The target was a DUF6093 family protein from Streptomyces.

Target sequence: MSAADTAAAGRTAAEQDMTDQCRIERTGPVATSADGTDTTPVTVLYDGICRVKPAGTAAVIPSVTAAAETWQYKVSIPYSAGAGVRSGDRLTVTASQDPTLADLRLQVRNIDRGTHITARRIWCTEVSR

Starting binder sequence: GRKIEVFFKVAKKYAKKADKILDKIAKTGDKEKYKKAKDIISFFVTTGYKLAIELEGSDITDEQFKSDLEEEFDIMLKEMRKVLQ

Here is the predicted structure of the unmutated complex.
């Protein structure tokens, strides 16, 4: 079996585990029209299947030094998806069999860029407001 | 910690699991299935090793790399189990 066939099979297997749905968006600056109406432009970067899992609790070191950023969720999307996603983008879980994940609002902190084999993985924190 | 050291630690853990599946495939006597399972292992292990080298010094942390590599090797085992069926 060729390496290309193996990679394709692995990507299919990863997608079979993506039983959630998410949308990844980028919000532009508020735009005010001539009549004074404010709008917030939104670009959709991805909308589709995903797998949402807790990334585990980062070890919280009780210290006075600046804490490392805590990663709360890892979100997998298809291997070829999400190339334009970057830190600061917003990710909303739009469907899940787990009701605690439905409508979860996340912020992208890091994303695999050529560091993945079967799925692109996105590291997120929960939006606190 | 270096990402190559993370790779070998994770690979050692997953080698035990992969060997159990290979033993089951070997007992079927089906040489094509055995070769297919070996090809799956070779692909994931070789690619994981190359990633460990490429990512040394990158902004991906050792903990992130470990987590991603374990998920990739979980998929490797899934694909090997499909060969057994």
């Amino acid at each position: 079996m060729s390496a290309a066939d193996t990679a394709a099979a692995g990507r299919t297997a990863a997608e079979q585990d993506m039983t959630d749905q998410c949308r990844i968006e980028r919000t532009g600056p508020v735009a005010t029209s001539a009549d004074g109406t404010d709008t917030t432009p939104v670009t959709v970067l991805y909308d589709g299947i995903c797998r949402v899992k807790p990334a585990g609790t980062a070890a919280v070191i009780p210290s006075v030094t600046a804490a490392a950023e805590t990663w709360q969720y890892k979100v997998s999307i298809p291997y070829s998806a999400g190339a334009g996603v970057r830190s600061g983008d917003r990710l909303t879980v739009t469907a899940s069999q787990d009701p605690t994940l439905a409508d979860l609002r996340l912020q992208v902190r890091n994303i695999d860029r050529g560091t993945h084999i079967t799925a692109r993985r996105i590291w997120c924190t929960e939006v606190s407001r | 910690g270096r990402k190559i050291e993370v790779f070998f630690k994770v690979a050692k853990k997953y080698a035990k699991k992969a060997d159990k599946i290979l033993d089951k495939i070997a007992k079927t006597g089906d040489k094509e299935k055995y070769k297919k399972a070996k090809d799956i292992i070779s692909f994931f292990v070789t690619t994981g090793y190359k990633l460990a080298i490429e990512l040394e010094g990158s902004d991906i942390t050792d903990e992130q790399f470990k987590s991603d590599l374990e998920e990739e090797f979980d998929i490797m085992l899934k694909e090997m189990r499909k060969v057994l069926q």

All structures and binding outcomes below were predicted by a computer model of the interface, and none was measured.

## Mutant 1: F43→Y

The F43→Y mutant ranked lower than the starting design. In binder helix 2, phenylalanine lay against the target's A3, T6, A7 and I117, and tyrosine kept the same neighbours. The contacts did not explain the drop, although a hydroxyl may be costly to bury in this largely nonpolar patch.

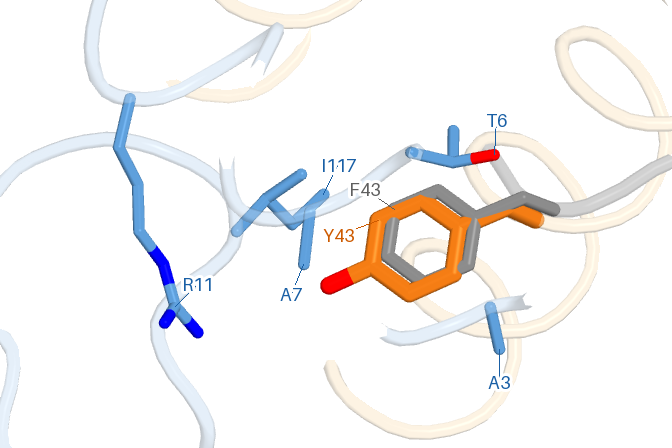
Binder F43→Y near target A3, T6, A7 and I117, with the old side chain gray, the new one orange and target residues blue. Each close-up shows one of several predicted models, with close polar atoms joined by dashes; the text counts only contacts that most of the models share.

## Mutant 2: I75→V

Computed binding went down with I75→V. Isoleucine in binder helix 3 reached the target's G10, A14 and T118, whereas valine, one carbon smaller, reached only G10. Binder E71 also lost its salt bridge to target R51. The smaller side chain probably left this part of the interface underfilled.

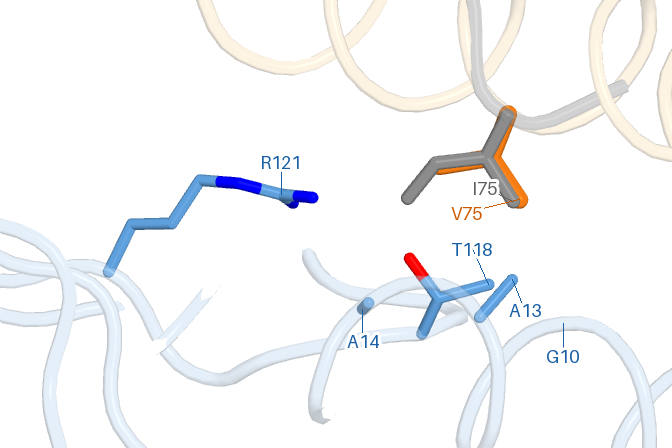
Binder I75→V beside target G10, A13, A14 and T118.

## Mutant 3: D39→L

D39→L, in helix 2, also ranked below the starting design. The aspartate's hydrogen bond to the backbone of target M1 gave way to a nonpolar contact, and binder I40 lost touch with M1. Leucine's side chain cannot form hydrogen bonds, and its packing apparently did not compensate.

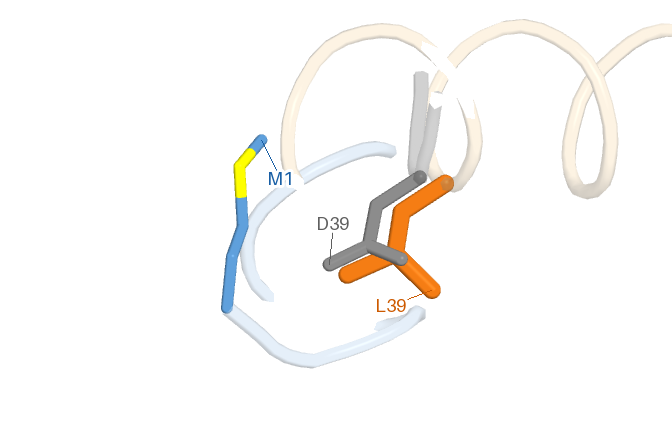
Binder D39→L next to target M1.

## Mutant 4: D68→H

With D68→H, computed binding went down sharply. The aspartate in helix 3 had formed a salt bridge with target K74 and rested against R121 and W123, close to the target's acidic D112. The model could not place the mutant reliably, so its contacts were unknown. A bulky ring may fit poorly among these large side chains.

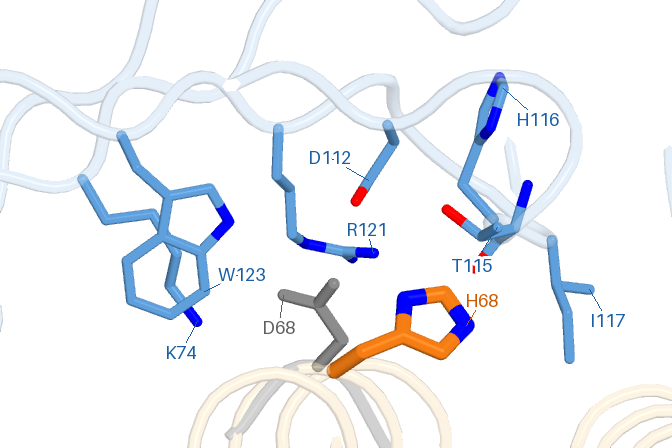
Binder D68→H, laid onto the earlier design's pose, among target K74, D112, R121 and W123.

## Mutant 5: F43→Y + E71→D

The pair F43→Y + E71→D left computed binding about unchanged, and the starting design remained the best design so far. Tyrosine again kept the phenylalanine's contacts. In helix 3, aspartate retained the glutamate's salt bridges to target K53, K74 and R121 but not to R51. Since F43→Y alone had ranked lower, the second mutation may have offset it.

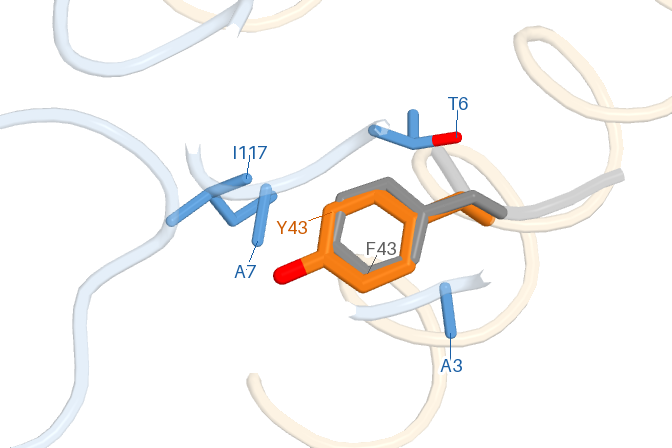
The F43→Y mutation of the double mutant, with target A3, T6, A7 and I117.

## Mutant 6: K36→L + F44→I

Combining K36→L + F44→I gave a mutant that ranked far lower. Both positions were in helix 2, where K36 had touched target M1 and F44 had covered target I117 and T118. No dependable binding arrangement was predicted. Losing the aromatic ring could have disrupted nonpolar packing, but neither mutation was tested alone.

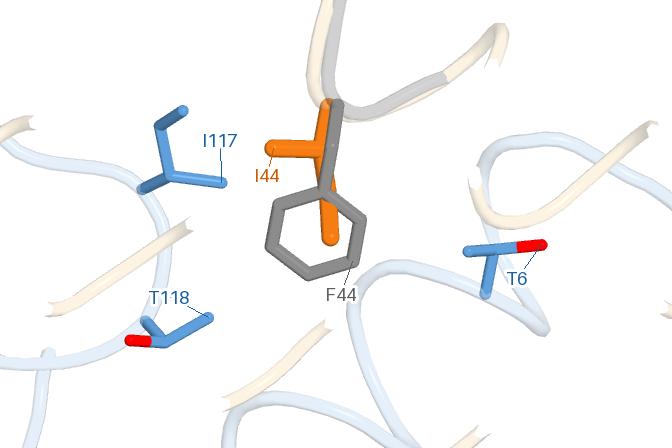
Binder F44→I, superimposed on the earlier design's pose, near target T6, I117 and T118.

## Mutant 7: E71→K

The charge reversal E71→K sent computed binding steeply down. Glutamate had formed salt bridges with a basic cluster on the target's strands, made up of R51, K53, K74 and R121. The mutant's position on the target was uncertain, but a lysine facing this cluster would be expected to turn attraction into repulsion.

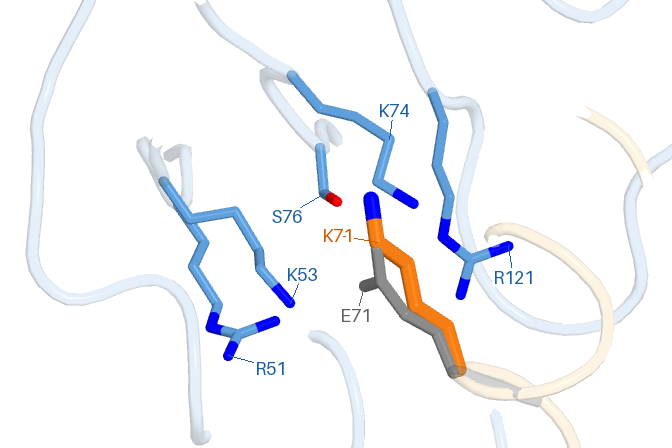
Binder E71→K, laid onto the earlier design's pose, facing target R51, K53, K74 and R121.

## Mutant 8: E72→L

The E72→L mutant ranked far below the starting design. This helix 3 glutamate had hydrogen-bonded to the backbone of target I117 and T118 and to the T118 side chain, and had formed a salt bridge with R121. Leucine can supply none of these polar interactions, which probably explains why the model found no convincing complex.

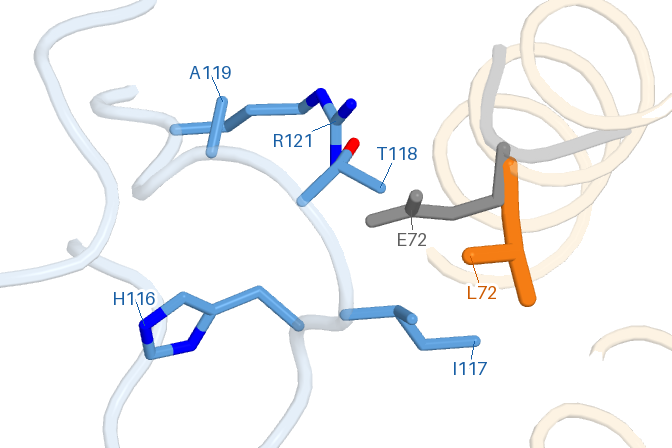
Binder E72→L, overlaid on the earlier design's pose, with target I117, T118 and R121.

## Mutant 9: E71→D

On its own, E71→D raised computed binding, and this mutant became the best design so far. Aspartate kept the salt bridges to target K53, K74 and R121 and lost the one to R51, so the contacts alone did not account for the gain. A shorter, less flexible acid may pay less to be held in the basic cluster. The result supported the idea that opposing effects had cancelled in mutant 5.

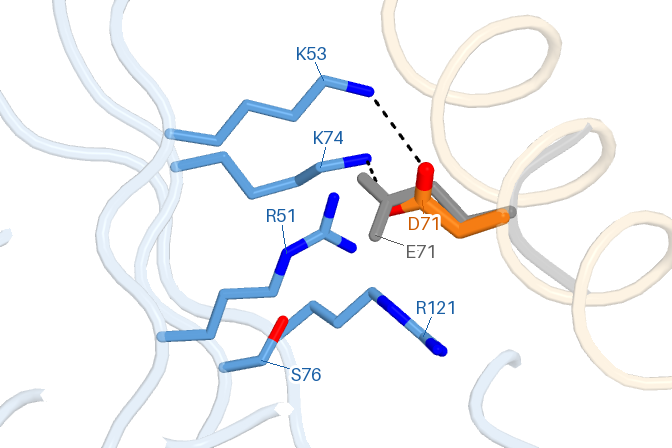
Binder E71→D facing target R51, K53, K74 and R121.

## Mutant 10: D68→N

Adding D68→N made no appreciable difference to the ranking, and it was not kept. Asparagine replaced the salt bridge to target K74 and the like-charge approach to D112 with hydrogen bonds to both, while staying against R121 and W123. Binder I60 also met target D112. A negative charge thus seemed dispensable here, suggesting that histidine's size or shape had been the difficulty in mutant 4.

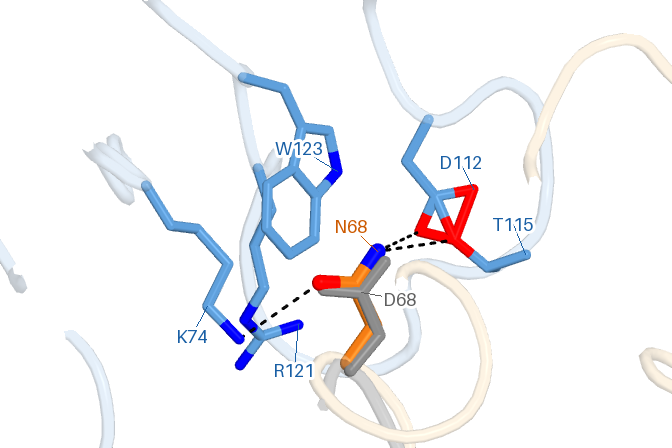
Binder D68→N among target K74, D112, R121 and W123.

## Mutant 11: E79→L

Computed binding went up with E79→L, which was carried forward alongside E71→D. Glutamate in helix 3 had touched only target A9, whereas leucine lay against both A9 and G10. These small residues offer no charged partner, so a nonpolar side chain plausibly suited this face of the target helix better. Elsewhere, binder I60 gained contact with target D112, and binder D68 hydrogen-bonded to target W123.

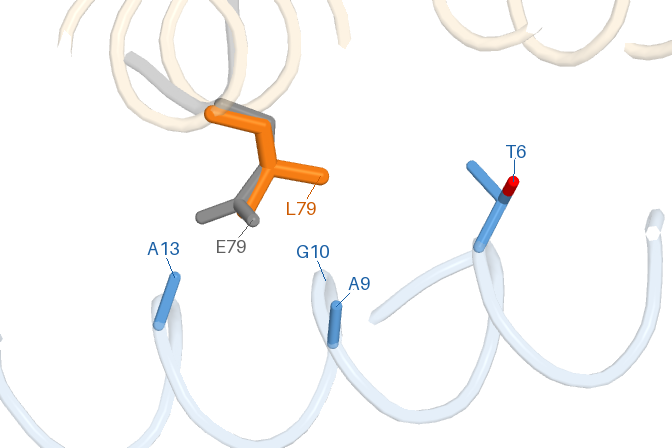
Binder E79→L beside target T6, A9, G10 and A13.

## Mutant 12: K82→E

The K82→E mutant ranked level with the best design so far and did not replace it. Near the end of helix 3, lysine had hydrogen-bonded to target Q16, which glutamate only grazed. Binder K78 took up a hydrogen bond to Q16, possibly making up for the loss.

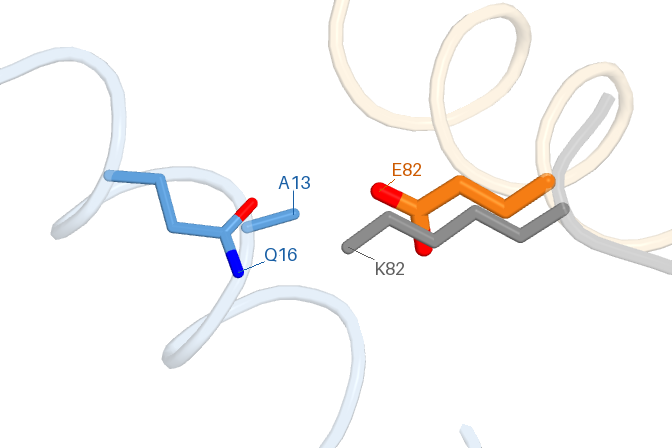
Binder K82→E near target A13 and Q16.

## Mutant 13: K36→M

Computed binding held steady after K36→M, and lysine was retained. Both side chains rested against target M1, suggesting that this contact relied on a flexible nonpolar stretch more than on charge. That tolerance cast suspicion on F44→I in mutant 6, although leucine at binder position 36 need not behave like methionine.

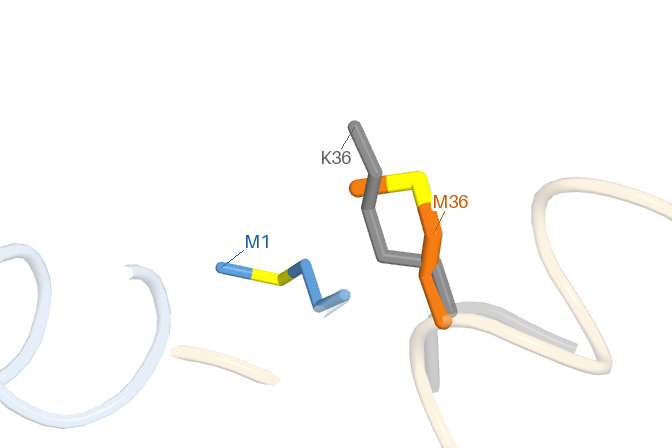
Binder K36→M next to target M1.

## Mutant 14: K78→E

K78→E scarcely moved the ranking and was not adopted. The helix 3 lysine had contacted target A13 and formed a salt bridge with D17. Glutamate lost both interactions and brought a like charge near D17. The contacts did not explain this tolerance, though water may screen charges toward the end of the helix.

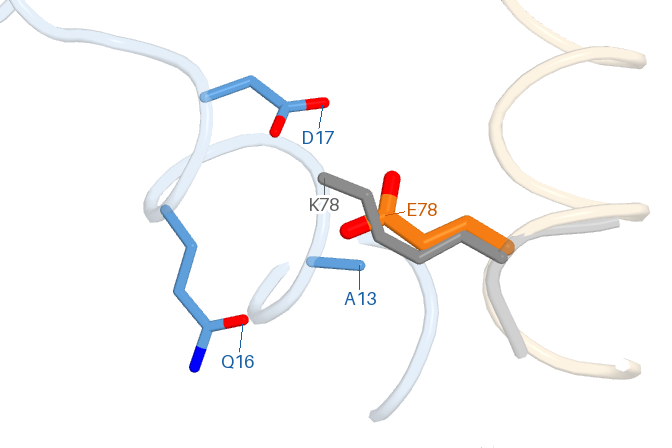
Binder K78→E with target A13, Q16 and D17.

## Mutant 15: F43→M

With F43→M, computed binding stayed about the same, so phenylalanine remained. Methionine kept the contacts with target A3, T6 and A7 but not I117, while binder I40 gained contact with target T6 and binder E72 with target R121. Taken with the tyrosine mutants, this suggested that nonpolar character mattered more here than an aromatic ring.

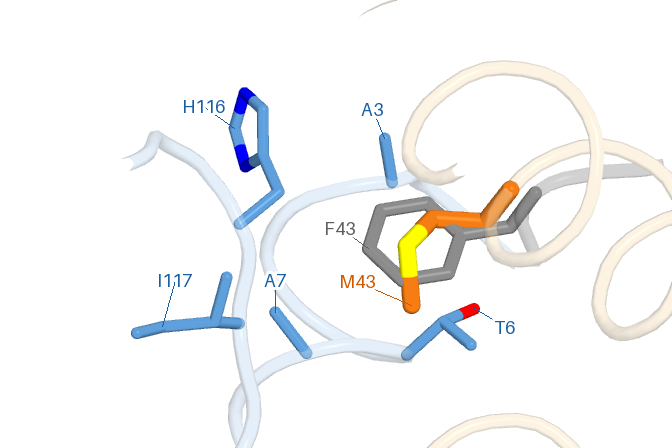
Binder F43→M near target A3, T6, A7 and I117.

## Mutant 16: E54→P

The E54→P mutant ranked on a par with the best design so far and was set aside. Glutamate in helix 2 had only brushed target T115, and proline made no persistent target contact. Binder F65 came against T115, and binder E72 against target R121. Proline usually disrupts helices, but a position late in this helix may have limited the cost.

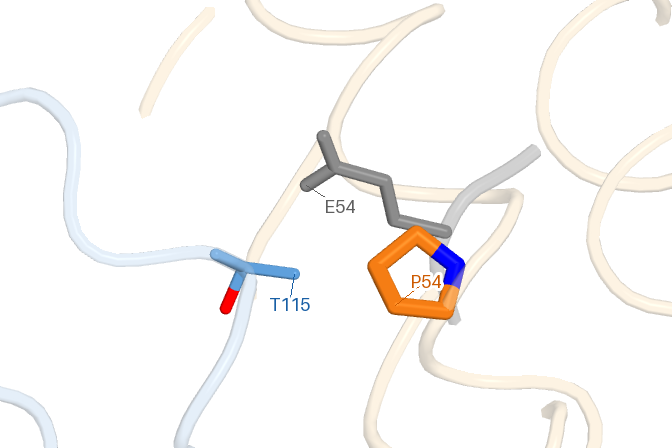
Binder E54→P near target T115.

## Mutant 17: I60→R + Q64→W

Together, I60→R + Q64→W produced no clear change in computed binding, and neither was kept. Arginine, in the loop before helix 3, added a salt bridge to the isoleucine's contact with target D112. Tryptophan preserved the glutamine's contact with target W123 and also reached K74. However, binder D68 no longer lay against W123, so gains and losses may have balanced.

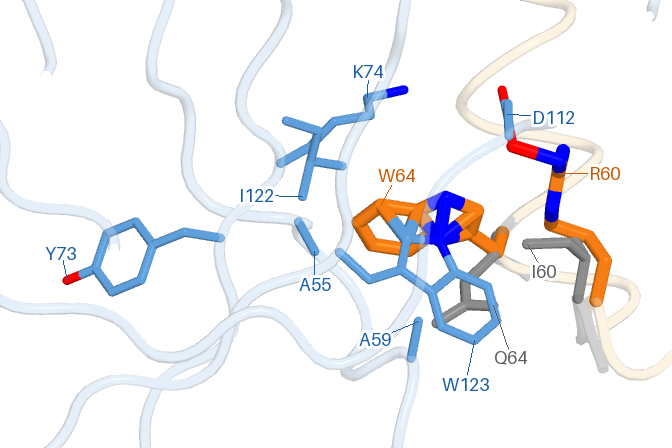
Binder I60→R + Q64→W with target K74, D112 and W123.

## Mutant 18: T47→N + K82→E

The double mutant T47→N + K82→E ranked higher and became the best design so far. In helix 2, threonine had contacted target I117, whereas asparagine lay against H116. Binder E54 gained hydrogen bonds to the backbone and side chain of target T115, binder D59 met target N110, and binder L79 lost target G10. Glutamate at binder position 82 again gave up the hydrogen bond to target Q16.

Because K82→E alone had been neutral in the same background, T47→N was the likelier contributor, perhaps by settling helix 2 differently against the target loop. It was not tested alone, so a joint effect remained possible.

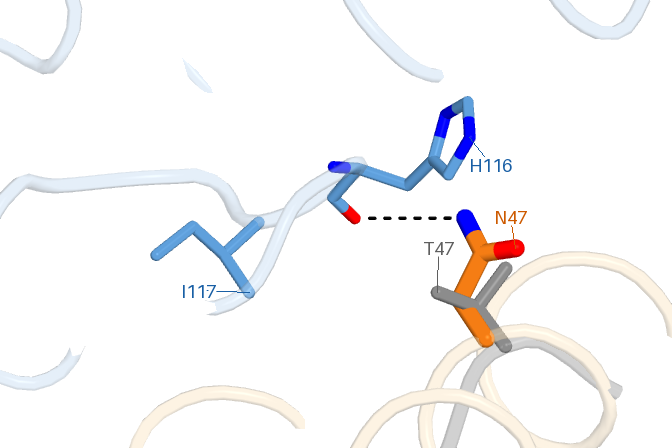
The T47→N mutation of the double mutant, beside target H116 and I117.

## Mutant 19: I75→F

I75→F brought computed binding far down and was discarded. Phenylalanine kept the isoleucine's contacts with target A13 and A14, lost G10, and reached D17 and T118. Helix 2 contacts shifted too: binder F43, F44 and N47 gained target I117, while N47 lost target H116 and binder L51 lost target G114 and I117. The ring was probably too large to fit without disturbing its surroundings. As valine had also ranked lower, the site appeared to accept a narrow range of sizes.

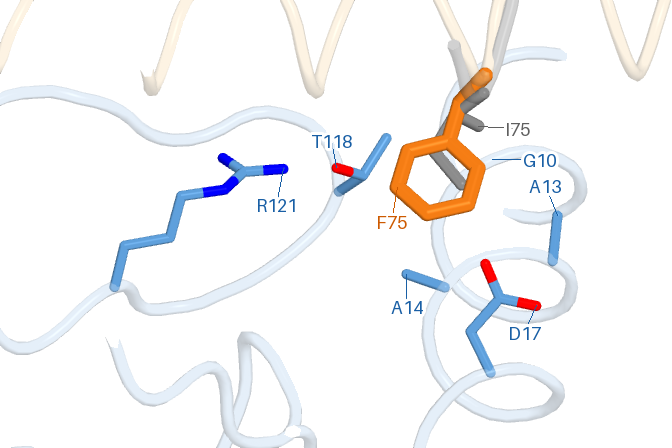
Binder I75→F among target G10, A13, A14, D17 and T118.

## Final design and target preferences

The best design overall was mutant 18, which carried T47→N + E71→D + E79→L + K82→E. It ranked far higher than the starting design, and its interface was predicted with confidence.

Final binder sequence: GRKIEVFFKVAKKYAKKADKILDKIAKTGDKEKYKKAKDIISFFVTNGYKLAIELEGSDITDEQFKSDLEDEFDIMLKLMREVLQ

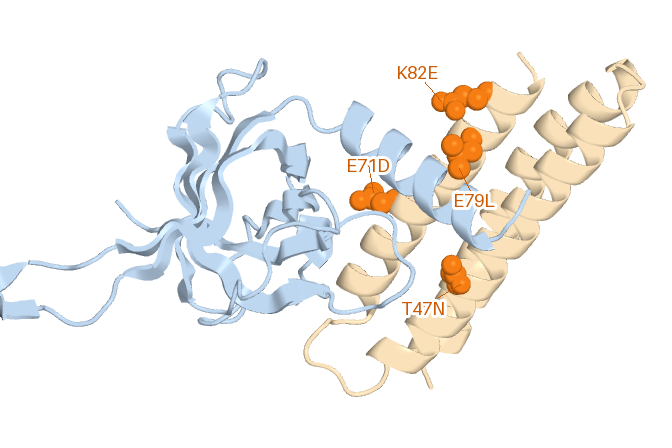
The whole final complex, with the target pale blue, the binder pale orange and side chains that differ from the start as orange spheres.

The predictions favored a binder whose helix 3 presented acids to the target's basic strands and adjoining loop. At binder position 71, aspartate was preferred to glutamate opposite target R51, K53, K74 and R121, all of which it reached in the final model. Binder E72 tied target T118 and R121 to the helix through polar interactions, and position 68 suited a small polar residue, aspartate or asparagine, beside target K74 and W123.

Against the target's N-terminal helix, the predictions favored nonpolar binder side chains: isoleucine at 75, leucine at 79, and phenylalanine or methionine at 43. The top-ranked design also kept binder D39 for its hydrogen bond to the target M1 backbone, and set binder F44 and N47 against the target loop, although the evidence for those two came from double mutants. Binder positions 36, 54, 60, 64, 78 and 82 each accepted a substitution with little change in computed binding.

The changes to avoid, by these predictions, were a positive charge at binder position 71, leucine in place of the acid at 39 or 72, histidine at 68, tyrosine at 43, the pair K36→L + F44→I, and a smaller or much bulkier side chain at 75.